Researcher: The target is a DUF2802 domain-containing protein from Mycobacteriaceae: MDRKTRTDNADAERELANMADGVILTRALAGVAEVQVWKLETLSAAGDDIDDHERVEASAELTMSLCTYSKQVKQMVDSGQSLADIAHLTGLEVDELRLAVSYAP

The starting nanobody, numbered sequentially along its chain, is: QLQLVESGGGLVQAGGSMRLSCAASRNILFNSIGWHRQAPGKQRELVAKILFGKTNYADSVKGRFTISRDNTKNTVYLQMNSLKVEDTAVYYCAAVDFGDARTYWGQGTQVTVSS

Predicted complex (target, then binder):
């Protein structure tokens, strides 16, 4: 019982660290996608012949990254982590994490 | 559909300050918001952007302009200080809509900086 409980706790701590790493990664991917979206939108607004598929694809990637990010933050909250705990684990601001939770389905 | 309405533009003397507002027709909590400007005869350029409170600025406005948002009012602001004649342009607000992955643009607001 004690050894199984220790193993289950070690698995839970590893899973929590993996969730935090996922949050960090997905948030960073959203930032990269955002740069691409605005680059393409600026060129399109200037009259450059930018493919609509390229613009839509960039916007979809940003949207999907934000959705994934918000779901991952929500999963950490649902697992019992406070926003302060998540901020400590990820280096993100509590106010941003609150927004992520409010968005998550 | 997401609607964006810019306001706050007008005439200001060089060295002055002005605050632009971009009011959204609905919640923009997870939208990436950008302010662009287009001066006569020039290409439209990104001035400032904000996503979740992380901000970035064009080099030409760093230290003078600040983008911020008020989620309770579904509004994004561009505070412009130490204005220069070169800042004269039509300023546009744009947002990436979460639901359909499309970018929506406001109609623009004119900022004129006189010397």
């Amino acid at each position: 019982m004690d050894r199984k409980t220790r193993t289950d706790n070690a698995d839970a701590e590893r899973e929590l660290a993996n969730m935090a790493d996922g949050v960090i990664l997905t948030r960073a991917l959203a930032g990269v996608a955002e740069v691409q979206v605005w680059k393409l939108e600026t060129l399109s607004a200037a009259g450059d012949d930018i493919d609509d598929h390229e613009r839509v694809e960039a916007s979809a990637e940003l949207t999907m990254s934000l959705c994934t990010y918000s779901k991952q933050v929500k999963q950490m909250v649902d697992s019992g982590q406070s926003l302060a705990d998540i901020a400590h684990l990820t280096g993100l601001e509590v106010d941003e994490l609150r927004l992520a939770v409010s968005y998550a389905p | 559909q997401l609607q964006l309405v810019e306001s706050g533009g007008g005439l200001v003397q060089a060295g002055g300050s002005m605050r632009l507002s971009c009011a959204a027709s609905r919640n923009i909590l997870f939208n990436s918001i950008g302010w662009h400007r287009q001066a006569p005869g020039k290409q439209r350029e990104l001035v400032a952007k904000i996503l979740f409170g992380k901000t970035n600025y064009a080099d030409s406005v760093k230290g003078r302009f600040t983008i911020s948002r008020d989620n309770t009012k579904n509004t994004v602001y561009l505070q412009m200080n130490s204005l220069k004649v070169e800042d004269t342009a039509v300023y546009y607000c744009a947002a990436v809509d979460f639901g359909d992955a499309r970018t929506y643009w406001g109609q623009g607001t004119q900022v004129t900086v006189s010397s």

Modeller: Every structure and outcome here is a model's prediction, untested by experiment.

Researcher: What does V96L do in the binder's CDR3, where valine touches the target's W38 and L62?

Modeller: It is predicted to be harmless but no better, so the baseline stays. Leucine meets the target's V37 and W38 instead, and other contacts rearrange. There seems to be room for a slightly longer hydrophobic side chain.

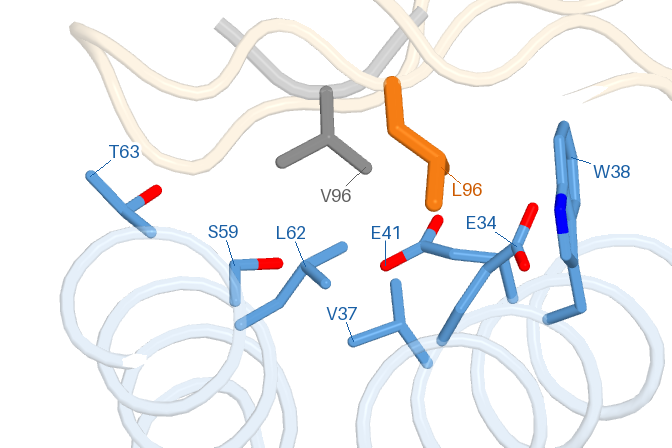
V96L, with the old side chain gray, the new one orange and target residues, including V37, W38 and L62, blue. In every panel, a dashed line is a polar contact in that particular model; only those that persist from model to model count as bonds in the text.

Researcher: Binder A94 also lies against the target's W38. What about A94W?

Modeller: The calculation strongly disfavors it, and alanine stays. No reliable binding arrangement emerges, probably because a second indole ring cannot fit beside W38.

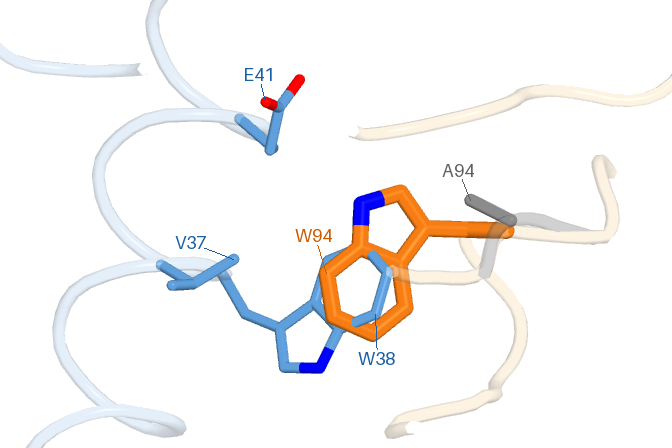
A94W laid onto the baseline's pose, with target V37, W38 and E41.

Researcher: And V96A, shortening the side chain that meets target W38 and L62?

Modeller: That variant ranks far lower and is dropped. The model cannot place the binder with confidence. Removing two methyl groups may leave a gap between hydrophobic surfaces.

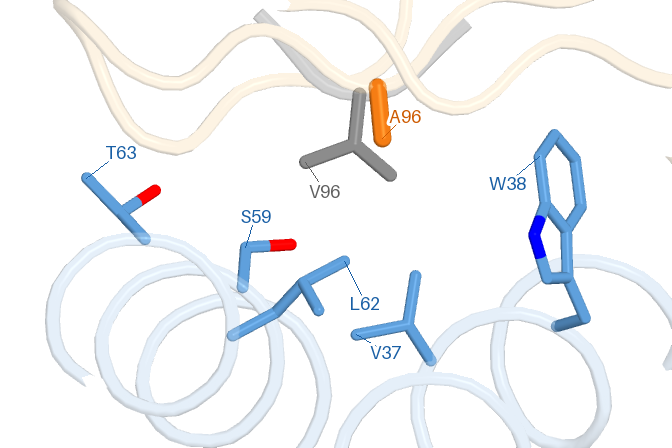
V96A beside target V37, W38 and L62.

Researcher: In CDR3, F98 rests on the target's T63 and C67. How does F98L fare?

Modeller: It ranks higher and becomes the baseline. Leucine keeps target T63 and exchanges C67 for L66 and Y103, while binder F30 gains target Y69. A smaller, branched side chain may fit this patch better than a flat ring.

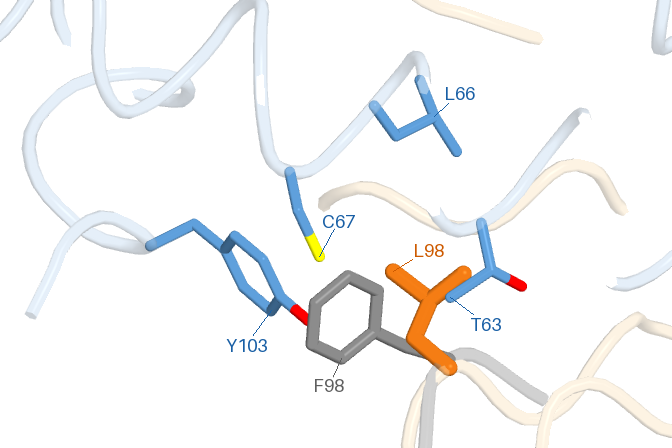
F98L among target T63, L66, C67 and Y103.

Researcher: Binder T103 now touches target W38 and E41, and hydrogen-bonds to E41 and S59. What happens with T103P?

Modeller: It is much less likely to bind, by the model, so threonine remains. There is no dependable pose. Proline lacks an amide hydrogen and restricts the backbone, which could distort the end of CDR3.

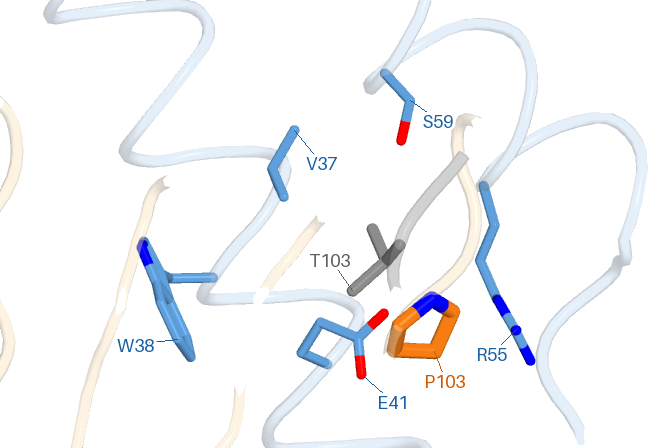
T103P near target W38, E41 and S59.

Researcher: What about V96T? In this baseline, the valine contacts target L62.

Modeller: The change is predicted to be very harmful and is not kept. The binder finds no convincing placement. Threonine is close to valine in shape, so the likely cost is putting a hydroxyl in hydrophobic surroundings.

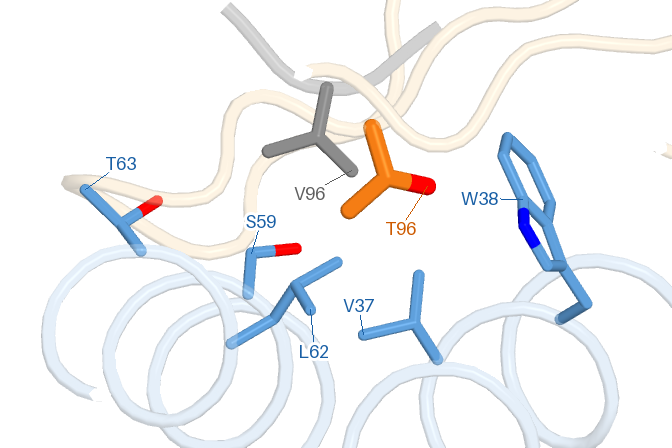
V96T overlaid on the baseline's pose, with target V37, W38 and L62.

Researcher: Suppose L51V and A101L come together. Binder L51 touches target E34, and binder A101 touches target A60 and T63.

Modeller: The pair ranks far lower, and neither is retained. The complex is too uncertain to read contacts from. Valine might lose reach in CDR2, or leucine might crowd the target helix, but this variant cannot separate them.

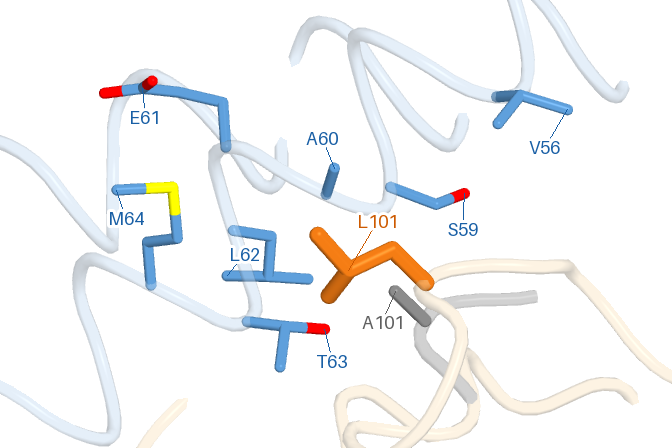
A101L laid onto the baseline's pose, near target S59, A60 and T63.

Researcher: And A101R alone, at that same contact with target A60 and T63?

Modeller: It is strongly disfavored by the calculation, leaving the baseline unchanged. No trustworthy pose results. Alanine probably sits too close to the helix for a long, charged replacement.

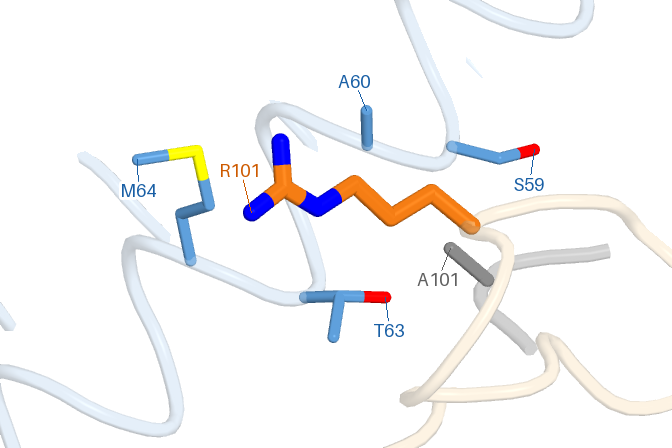
A101R beside target S59, A60, T63 and M64.

Researcher: F52 in CDR2 contacts the target's R27, L66, Y69 and E96. What does F52Q do?

Modeller: By the model, binding becomes far less likely, so phenylalanine stays. The binder has no settled position. Flexible, polar glutamine presumably cannot replace the ring's broad contact with target L66 and Y69.

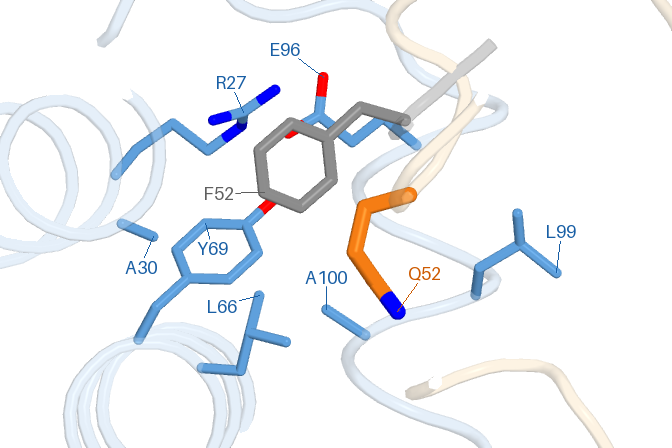
F52Q among target R27, L66, Y69 and E96.

Researcher: How about V96Y, putting a ring where valine meets target L62?

Modeller: It ranks far below the baseline and is set aside. The binder adopts a different pose, with tyrosine against target E41 and S44, suggesting that the ring is too large for the original space.

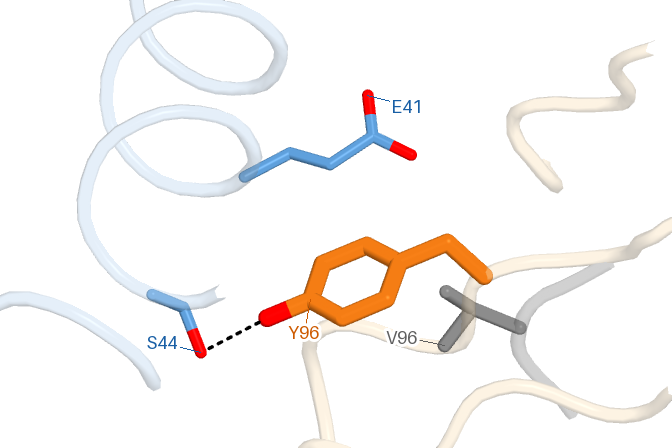
V96Y with target E41 and S44, the old binder laid onto the new pose.

Researcher: What about T103V? The threonine lies against target W38 and E41, with hydrogen bonds to E41 and S59.

Modeller: The calculation favors it, and it joins F98L in the baseline. Valine still touches target W38 and E41 but loses both hydrogen bonds, while the backbone of binder A101 gains one to target S59. A compact, branched shape seems to matter more here than the hydroxyl.

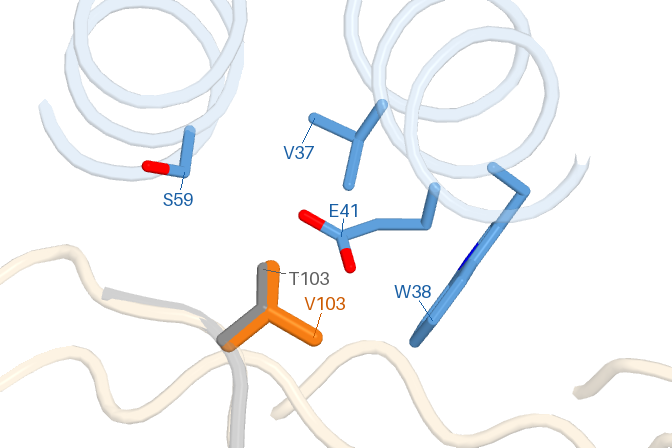
T103V beside target V37, W38, E41 and S59.

Researcher: The binder's G34, in CDR1, only grazes target W38. What does G34S do?

Modeller: It is predicted to be very harmful, so glycine is kept. No reliable complex emerges. That faint contact doesn't explain the result, though glycine may leave room that neighbouring side chains need.

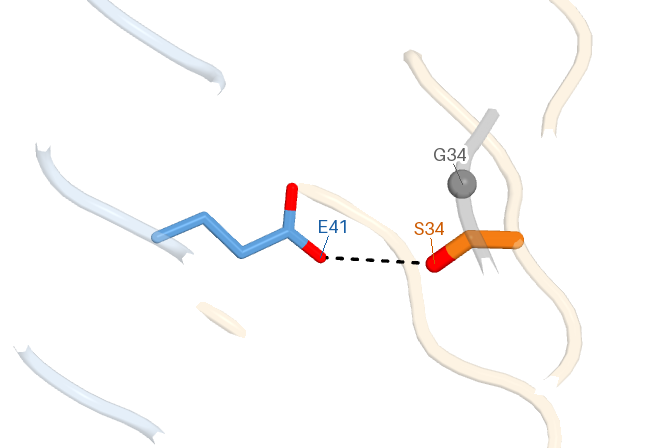
G34S with target E41.

Researcher: What about K49F with R102V? Binder K49 forms a salt bridge with target E34, while binder R102 just brushes target S59.

Modeller: Together they are predicted to be helpful, and both enter the baseline. The new phenylalanine lies against target E34, V35 and W38, while the valine has no consistent target contact. Binder L46 also reaches target W38, and the backbone of binder L51 hydrogen-bonds to target R27. Broader hydrophobic packing may outweigh the lost salt bridge, but this variant alone cannot credit either change.

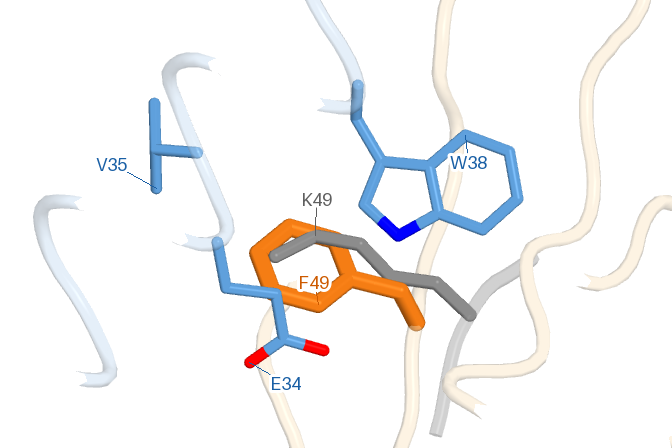
K49F beside target E34, V35 and W38.

Researcher: Binder L98 now touches target L62, L66 and Y103. How does L98Y compare?

Modeller: It ranks much lower, so leucine stays. The pose shifts, and of those three contacts tyrosine keeps only L66. As with the original phenylalanine, an aromatic ring seems a poorer fit here.

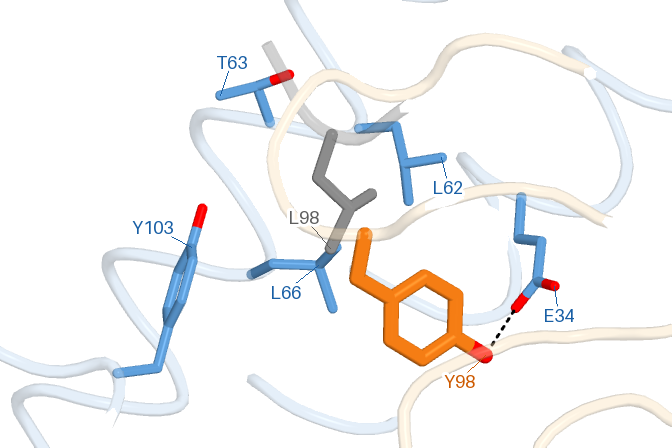
L98Y near target L62, T63, L66 and Y103.

Researcher: What if F49K restores lysine while binder V102 stays? The phenylalanine covers target E34, V35 and W38.

Modeller: The calculation strongly disfavors that, and the baseline holds. The model no longer settles on a pose. This isolates binder F49 as important in this background, probably because its ring covers target V35 and W38 better than lysine can.

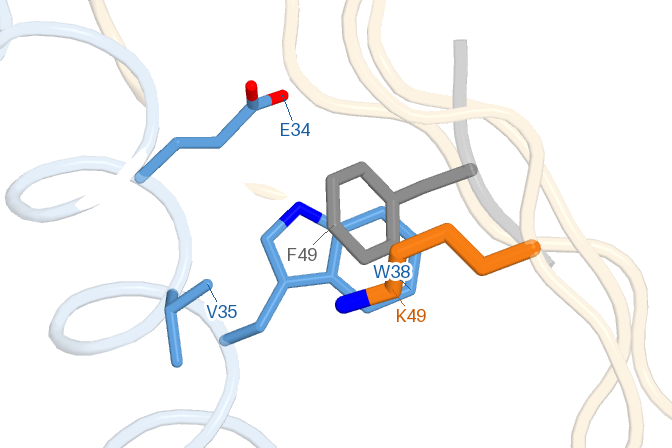
F49K with target E34, V35 and W38.

Researcher: And V102R, keeping binder F49? The valine has no regular partner on the target.

Modeller: That variant is much less likely to bind, by the model, so valine remains. Arginine only skims target S59. Binder F49 loses target V35, and binder L51 and G53 lose backbone hydrogen bonds to target R27 and E96, respectively. The residue's own contacts don't explain the drop, so an indirect effect on loop shape is possible.

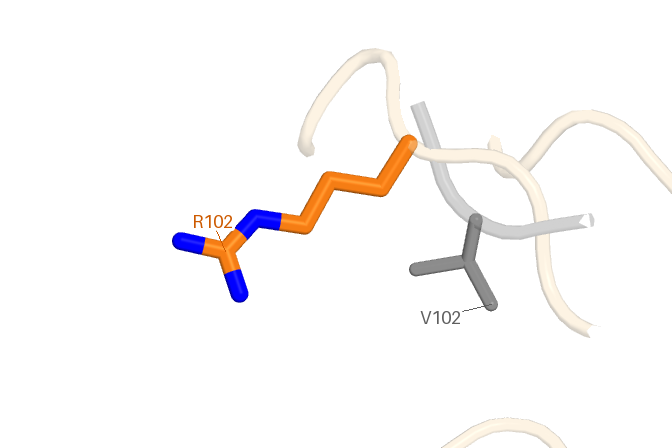
V102R, with no target residue close enough to be drawn.

Researcher: Which design ranks highest overall?

Modeller: The one carrying K49F, F98L, R102V and T103V, which ranks far above the start and has a confidently predicted interface: QLQLVESGGGLVQAGGSMRLSCAASRNILFNSIGWHRQAPGKQRELVAFILFGKTNYADSVKGRFTISRDNTKNTVYLQMNSLKVEDTAVYYCAAVDLGDAVVYWGQGTQVTVSS

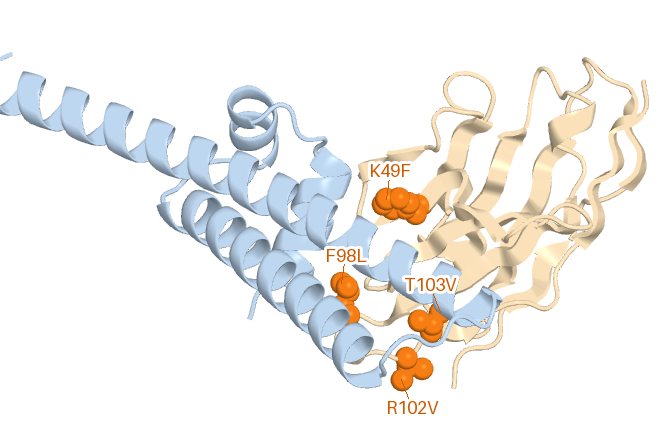
The final complex, with the target pale blue, the binder pale orange and side chains that differ from the start as orange spheres.

Researcher: What does this target want from a binder?

Modeller: The predictions favor closely fitted hydrophobic cover over two helical patches. Around target W38 sit binder L46, F49, A94 and V96, with hydrogen bonds from binder S32 to target E34 and W38, and from binder H36 to target T42. Around target L66 and Y103 sit binder F30, L51, F52 and L98. Backbone hydrogen bonds from CDR2 and CDR3 add polar contacts.

On the binder, the model prefers phenylalanine at 49 and 52, valine or leucine at 96, leucine at 98 and valine at 103. It also favors valine at 102, despite the lack of steady contact, and small residues at 34, 94 and 101. It disfavors enlarging those small residues, a tiny, polar or aromatic side chain at 96, rings at 98, glutamine at 52, proline at 103, and restoring the positively charged residue at either 49 or 102.